Scientist: The target is a bacterial DUF5615 domain-containing protein: MKLLFDQNLSPRLVSRLSDIYPNSSHVFLEGLEQANDQEIWQYSGDNDYIIVTKDSDFNELVVLRGFPPKVIWVRRGNCSTTEIETILRMHQEDIINFCQDQNLGTLTLF

The starting nanobody, with each chain numbered sequentially rather than by an antibody scheme, is: EVQLVESGGGVVQPGGSLRLSCAASGFTSTLDVMYWYRQAAGIERELIASISIGGSTDYVDSVKGRFTISRDNSENTMYLQMNSLRAEDTGLYYCAADLRVSPGIAMMYWGQGTLVTVSS

The two are predicted to dock like this:
Amino acid sequence: MKLLFDQNLSPRLVSRLSDIYPNSSHVFLEGLEQANDQEIWQYSGDNDYIIVTKDSDFNELVVLRGFPPKVIWVRRGNCSTTEIETILRMHQEDIINFCQDQNLGTLTLF
Amino acid sequence: EVQLVESGGGVVQPGGSLRLSCAASGFTSTLDVMYWYRQAAGIERELIASISIGGSTDYVDSVKGRFTISRDNSENTMYLQMNSLRAEDTGLYYCAADLRVSPGIAMMYWGQGTLVTVSS
């Protein structure tokens, strides 16, 4: 499975989580720093990424268009990069199960 | 395993009626909001109706007065009564539901859809 972190999350998450999510990337590393949500959506679907975001807009796209791509929506207030890393480590088993379930398109962390 | 299974789709003439069901199983938590979506060929999926656990409903304008969403919380089943069906109502009808699977985590589950065809 591959996670794609959106512009509102630190690119440092890629290296900091590489032990458990080794194939993940960030929109800045994929040349998408000026891309809109529709372009990130399409790229993620074409390249088998799960979008990780703090923004509700991608969750709305999953609802309107279905999946793939799937979305992990981080609905937490002010969070440091370390807190985001901790949450993604804590829920690793749930995220793996989410990735493998063909009936799930959105996972929300709150 | 959590599952949403739609049923009740079929072929009907214009002006006819169908009643769709969505049965949810495989969980111990409470279903929150439940939804009906539809998708016609070549068009994006659209939300057509939703119902909260408390029974509050919402509808897209194109189905108001013709479609009625309801739910039976004791059976974990949602229904869509579709009356005065038109050709433009043809499509694949999906059930969806929000489920809190554990503390701090929620997931939106989808069924596989049931086909409704309105044609003479």
């Amino acid at each position: 499975m591959k996670l794609l972190f959106d512009q509102n999350l630190s690119p440092r998450l890629v290296s900091r989580l590489s032990d458990i999510y080794p194939n993940s990337s960030h929109v800045f590393l994929e040349g998408l720093e000026q891309a809109n949500d529709q372009e990130i959506w399409q790229y993620s679907g074409d390249n088998d990424y799960i979008i990780v975001t703090k923004d509700s807009d991608f969750n709305e796209l999953v609802v309107l268009r279905g999946f793939p791509p799937k979305v992990i929506w981080v609905r937490r207030g002010n969070c440091s990069t370390t807190e985001i890393e901790t949450i993604l480590r804590m829920h690793q088993e749930d995220i793996i199960n989410f990735c493998q379930d063909q009936n799930l398109g959105t996972l929300t962390l709150f | 395993e959590v599952q949403l299974v739609e049923s009740g789709g079929g072929v009907v003439q214009p002006g006819g009626s169908l009643r769709l069901s969505c049965a949810a199983s495989g969980f111990t938590s409470t279903l929150d909001v439940m939804y009906w979506y539809r998708q016609a060929a070549g068009i994006e999926r659209e939300l057509i109706a939703s119902i909260s656990i408390g029974g509050s409903t919402d509808y897209v304008d194109s189905v108001k007065g013709r479609f009625t969403i309801s739910r039976d919380n004791s059976e974990n089943t949602m229904y869509l009564q579709m009356n005065s069906l038109r050709a433009e109502d043809t499509g694949l009808y999906y059930c969806a539901a929000d489920l809190r699977v554990s503390p701090g985590i929620a997931m939106m589950y989808w069924g596989q859809g049931t086909l409704v065809t309105v044609s003479s």

Colleague: All structures and outcomes here are computed predictions, untested by experiment.

Scientist: In the binder's CDR3, I105 rests against target H91, D94, L107 and L109, while M108 touches target V63 and shares a backbone hydrogen bond with target T106. Is I105T+M108V expected to increase affinity?

Colleague: No, a large decrease is expected. The binder can no longer be placed reliably on the target. Shrinking both hydrophobic side chains probably removes too much packing, though neither mutation can be blamed alone. The starting design remains the incumbent, our best so far.

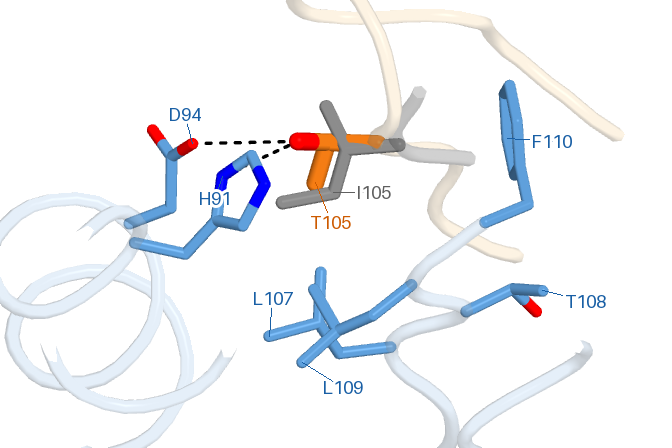
I105T is shown near target H91, D94, L107 and L109, with the old side chain gray, the new one orange and target residues blue. The close-ups each come from a single predicted structure, whose polar contacts are dashed; the text goes by what most predictions agree on, which may be fewer bonds.

Scientist: Binder G104 makes a backbone hydrogen bond with target F110. How would you classify G104L?

Colleague: As affinity-enhancing in the prediction, so it becomes the incumbent. Leucine keeps that bond and reaches target H91, plausibly burying surface that glycine cannot. Elsewhere, binder Y35 and Y37 gain contacts with target V63, and binder M108 bonds to the backbone of target G105, while binder E44 and I105 lose some packing.

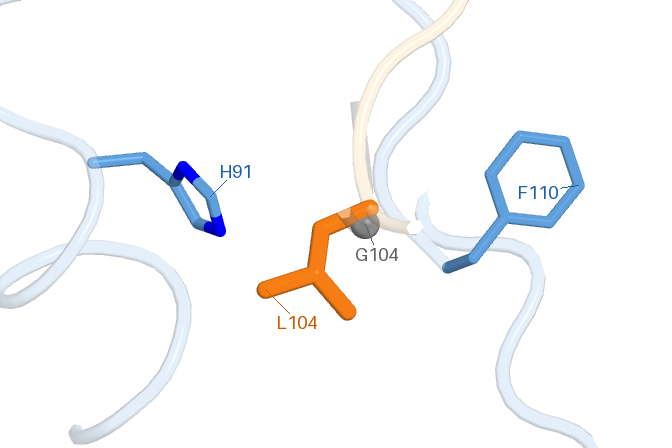
G104L is shown beside target H91 and F110.

Scientist: Binder L104 now touches target H91, and binder Y109 lies against the target's own L104. How does binding shift, if at all, with L104H+Y109H?

Colleague: It isn't predicted to shift appreciably, so the incumbent stays. Binder H104 loses the H91 contact but keeps the backbone bond to target F110, and binder H109 still meets target L104. Binder M108 adds a hydrogen bond to target T106. Touching H91 from position 104 thus seems dispensable.

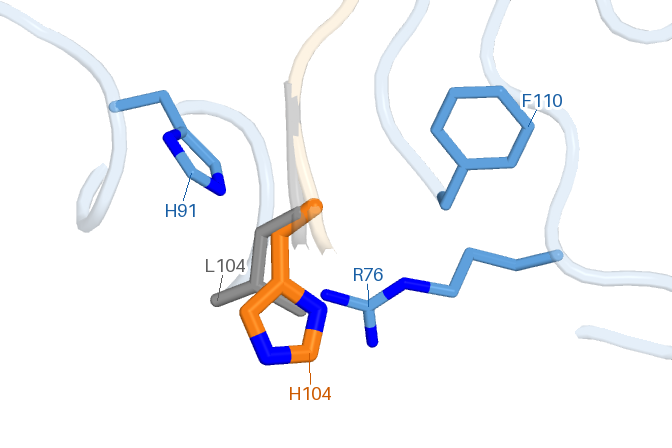
L104H is shown with target R76, H91 and F110.

Scientist: Binder M107 sits against target L104 and L107, and binder L104 against target H91. How does L104G+M107L look for binding?

Colleague: Poor: predicted binding deteriorates sharply. Glycine keeps only the backbone bond to target F110, and binder Y35 leaves target V63. The new leucine touches the same residues as the methionine did. Given the earlier gain from replacing glycine, its return is the likelier cause.

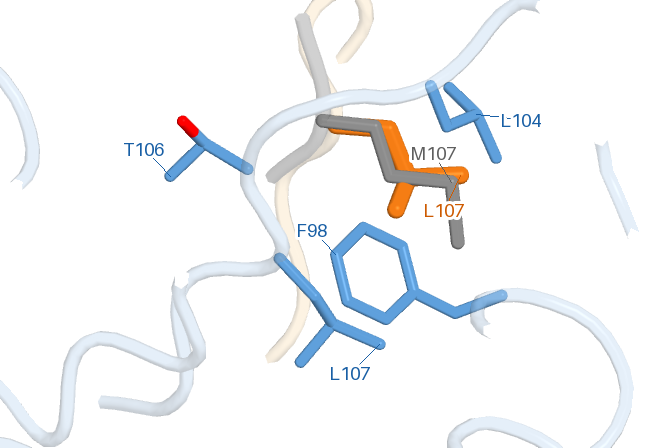
M107L is shown among target F98, L104, T106 and L107.

Scientist: In the incumbent, I105 contacts target H91 and D94, and Y109 contacts target L104. Does I105L+Y109S tend to improve or spoil binding?

Colleague: It seems to do neither in the predictions, and isn't kept. Binder L105 moves its contact to target L107, while the serine only grazes target N103 and L104. Binder E1 comes near the similarly charged target D101, and binder M108 engages target T106 more closely. Gains and losses may cancel.

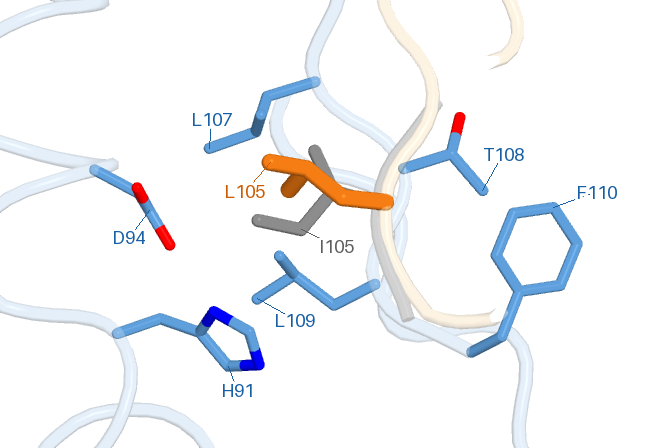
I105L is shown with target H91, D94, L107 and L109.

Scientist: Binder L104 touches target H91, and binder M108 touches target V63 while its backbone pairs with target G105 and T106. Is L104V+M108L expected to increase affinity?

Colleague: No, a decrease is expected. Valine keeps the bond to target F110 but misses H91. Leucine retains the methionine's contacts and also leans on target T106. Branched side chains may fit less comfortably here, but the contacts alone don't explain the drop.

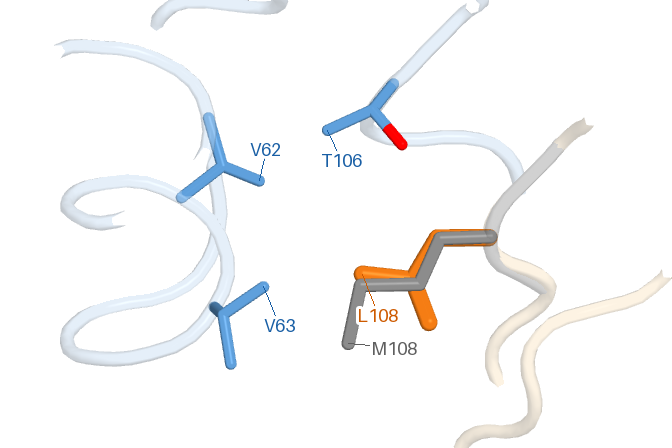
M108L is shown beside target V62, V63 and T106.

Scientist: Take binder I105 alone, which lies against target H91 and D94. Is I105Y affinity-enhancing, affinity-reducing or neutral?

Colleague: Affinity-reducing, as modelled. Yet tyrosine keeps those contacts, reaches target L107 and L109, and hydrogen-bonds to D94. Perhaps accommodating the ring or stripping water from its hydroxyl costs more than it returns. A longer list of contacts need not mean a better design.

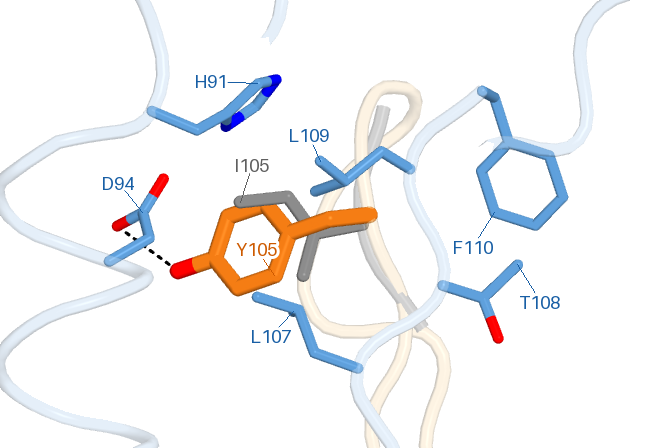
I105Y is shown among target H91, D94, L107 and L109.

Scientist: Binder Y35, in CDR1, touches target V63, and binder R100, in CDR3, lies against target F110. How does Y35F+R100L shift binding, if at all?

Colleague: Predicted binding shifts downward. Binder F35 has no consistent target contact, and binder L100 only brushes F110. Arginine's long chain may reach that ring better, or the tyrosine hydroxyl may help position its side chain. Both replacements are more hydrophobic, but that is little use without contact.

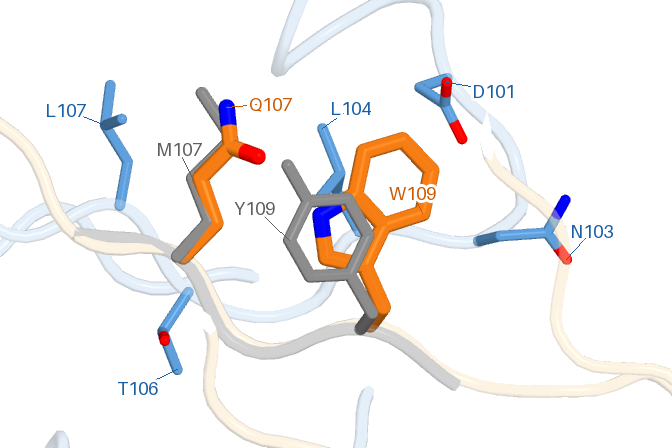
R100L is shown next to target F110.

Scientist: Binder M107 contacts target L104 and L107, and binder Y109 shares target L104. How does M107Q+Y109W look?

Colleague: Unremarkable, with computed binding about unchanged and the incumbent retained. Glutamine keeps target L104 but loses target L107, while tryptophan spreads across target D101, N103 and L104. Binder M108 gains contact with target T106, and binder I105 loses target D94. The broader ring may offset a more polar residue at 107.

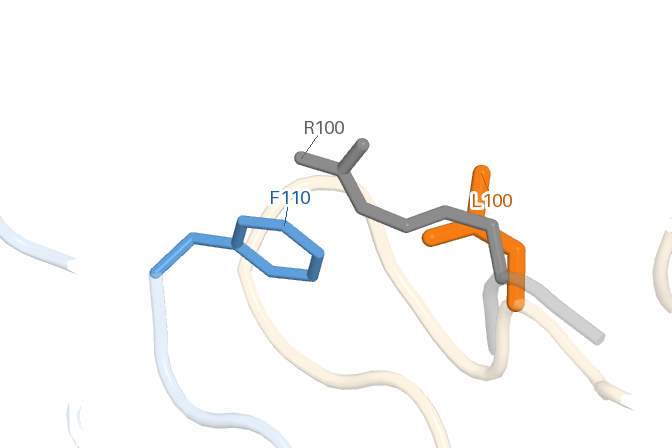
M107Q+Y109W is shown with target D101, N103, L104 and L107.

Scientist: Back to binder L104, on target H91, and binder M108, on target V63. Would L104F+M108L improve or spoil binding?

Colleague: It is predicted to spoil it. The backbone bonds survive at both positions, but both side-chain contacts disappear. M108L has now appeared twice in weaker designs, suggesting that flexible methionine suits the surface around V63 better, though the accompanying mutations could contribute.

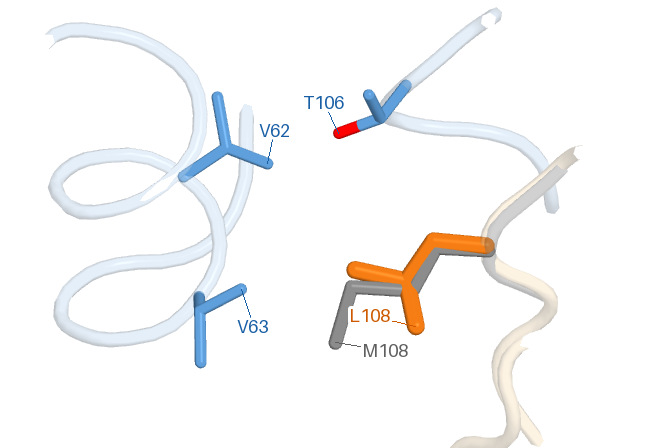
M108L is shown near target V62, V63 and T106.

Scientist: Binder A106 pairs its backbone with target T108 and touches target F110, while binder M107 meets target L104 and L107. Should we expect A106V+M107L to increase affinity?

Colleague: Yes, an increase is expected, and both mutations join G104L in the incumbent. Each position keeps its partners, so the pair may simply fill this hydrophobic surface more snugly. The framework contacts also change: binder E44 settles against target L64 and R65, and binder R45 bonds to the L64 backbone. Meanwhile, binder Y35 loses its contact with target V63, Y37 its hydrogen bond there, and R100 its contact with target F110.

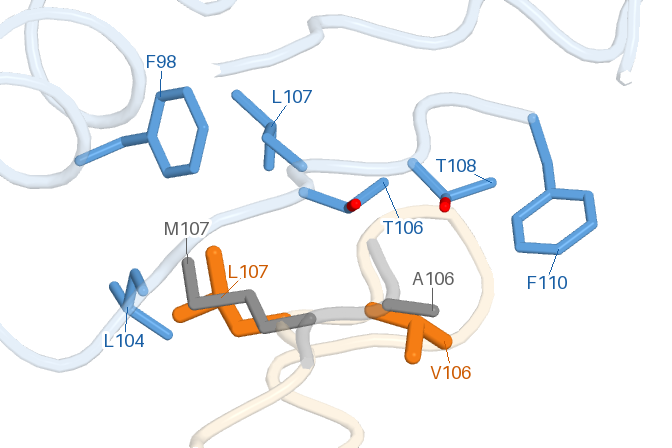
A106V+M107L is shown with target F98, L104, L107, T108 and F110.

Scientist: Binder L107 now rests on target L104 and L107, with binder M108 on target V63. How would you classify L107G+M108E?

Colleague: The prediction is affinity-reducing. Glycine scarcely reaches the target, and glutamate bonds through its backbone to target G105 and T106 but leaves V63. Binder I105 picks up target L107 and L109, apparently too little to replace the lost hydrophobic packing.

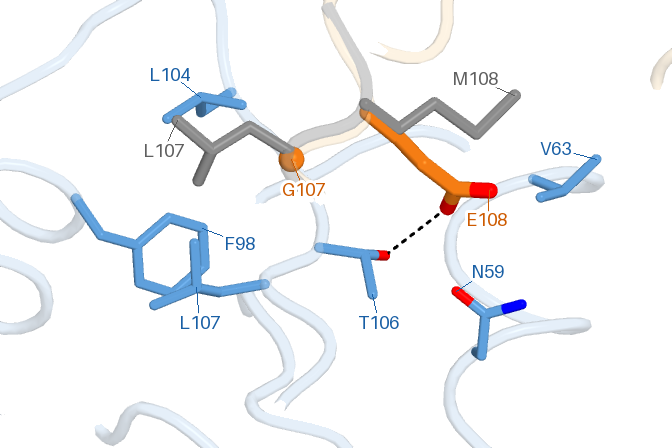
L107G+M108E is shown with target V63, F98, L104, T106 and L107.

Scientist: With binder L107 still on those target leucines and M108 on target V63, which way, if any, does L107Y+M108Q shift binding?

Colleague: Downward, in the prediction. Tyrosine keeps both leucines, adds target F98 and hydrogen-bonds to the backbone of target D94, while binder Y109 bonds to target D101. Glutamine maintains backbone pairing but loses V63. That loss or the tyrosine's bulk could be responsible, and this design can't separate them.

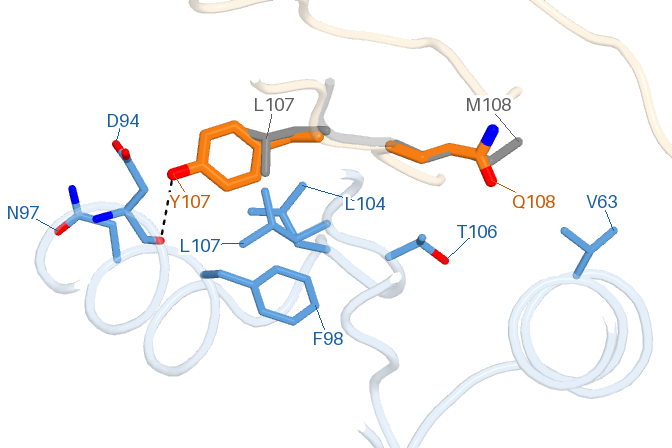
L107Y+M108Q is shown with target V63, D94, F98, L104 and L107.

Scientist: Binder V106 touches target F110, and binder M108 touches target V63 and pairs with target T106. How does V106A+M108E look for binding?

Colleague: Predicted binding is about the same, so the incumbent holds. Alanine keeps the valine's contacts, but glutamate only skims the target. Binder R100 regains target F110 as binder L104 stops packing against it. The contacts don't explain this tolerance, which cautions against calling either V106 or M108 essential.

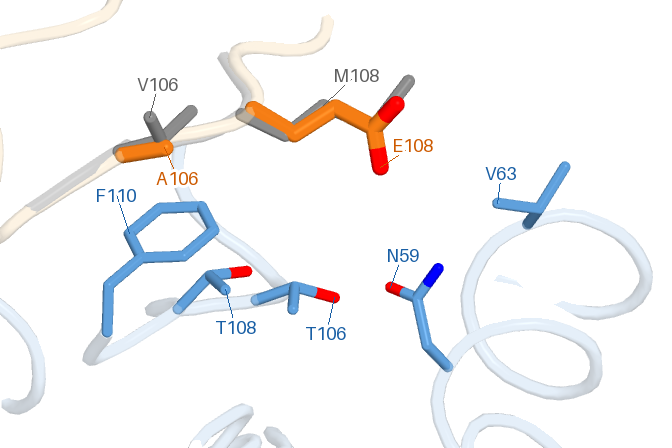
V106A+M108E is shown with target N59, V63, T106, T108 and F110.

Scientist: Besides touching target F110, binder V106 pairs with target T108. Does V106T tend to improve or spoil binding?

Colleague: Neither, as computed, and valine stays. Threonine keeps the backbone bond but loses the F110 contact. Alanine, valine and threonine all preserve that pairing, which may matter more here than side-chain packing.

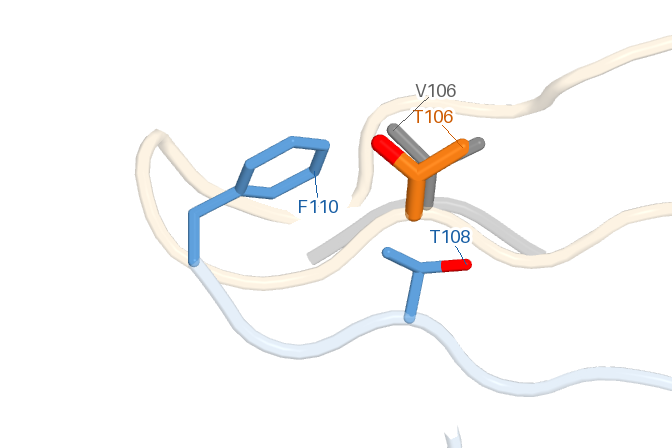
V106T is shown beside target T108 and F110.

Scientist: In the incumbent, Y109 lies across target N103 and L104. Is Y109S by itself expected to raise affinity?

Colleague: No, it is expected to lower it. Serine hardly reaches either residue. Binder E44 and R45 also lose packing and backbone bonding around target L64 and R65, although binder Y37 and M108 gain hydrogen bonds. A ring at 109 may steady this arrangement. Serine's earlier tolerance alongside I105L suggests that its cost depends on the surrounding sequence.

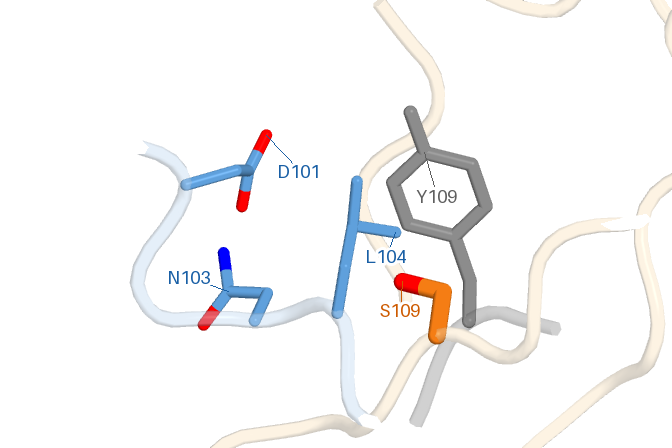
Y109S is shown near target D101, N103 and L104.

Scientist: Binder V101, in CDR3, has no lasting target contact, while binder L104 now touches target F110 and bonds to its backbone. How does binding shift, if at all, with V101P+L104Y?

Colleague: It is predicted to shift upward, making this the incumbent. Proline makes no stable contact either, and tyrosine keeps only the backbone bond, so the contacts don't account for the gain. Proline might stiffen the loop in a useful shape, but neither mutation can take the credit alone.

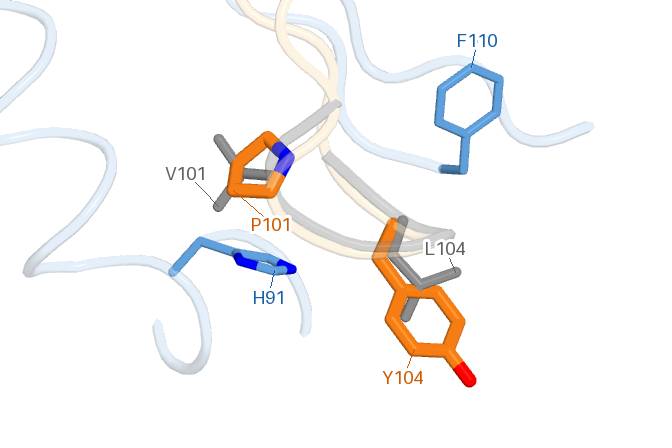
V101P+L104Y is shown with target H91 and F110.

Scientist: Which design is best overall?

Colleague: That one, which carries V101P+G104Y+A106V+M107L relative to the start. It is predicted to bind far better than the starting design, with a confidently modelled interface. Its sequence is: EVQLVESGGGVVQPGGSLRLSCAASGFTSTLDVMYWYRQAAGIERELIASISIGGSTDYVDSVKGRFTISRDNSENTMYLQMNSLRAEDTGLYYCAADLRPSPYIVLMYWGQGTLVTVSS

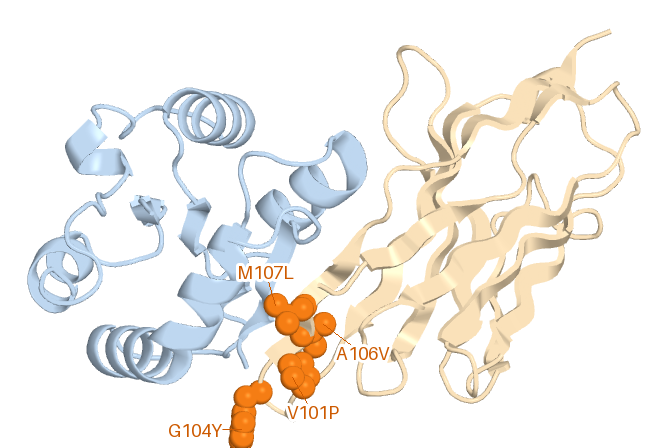
The final complex is shown with the target pale blue, the binder pale orange and side chains that differ from the start as orange spheres.

Scientist: What does this target want from a binder?

Colleague: The predictions favor a CDR3 that runs alongside the target's C-terminal strand, with the backbones of binder 104, 106 and 108, then framework W110, bonding to target F110, T108, T106 and N103 respectively. The framework also covers a neighboring helix: binder Y37 and W110 meet target V63, binder R45 bonds to target L64, and binder E44 forms a salt bridge with target R65.

Along CDR3, they favor a substantial side chain at 104, either leucine or, better, tyrosine paired with proline at 101. Isoleucine suits 105, against target H91 and D94. A compact residue suits 106, with valine doing well alongside leucine at 107, which meets target L104 and L107. Methionine is the safest choice at 108, over target V63, and an aromatic ring at 109, over target L104.

They argue against glycine at binder 104, tyrosine at 105 and, in the later background, serine at 109. Shrinking 105 and 108 together, Y35F+R100L, and most pairs that replace M108 also fare worse, though the blame within those pairs is unresolved. Overall, they favor intact backbone pairing flanked by well-fitting hydrophobic side chains over extra contacts for their own sake.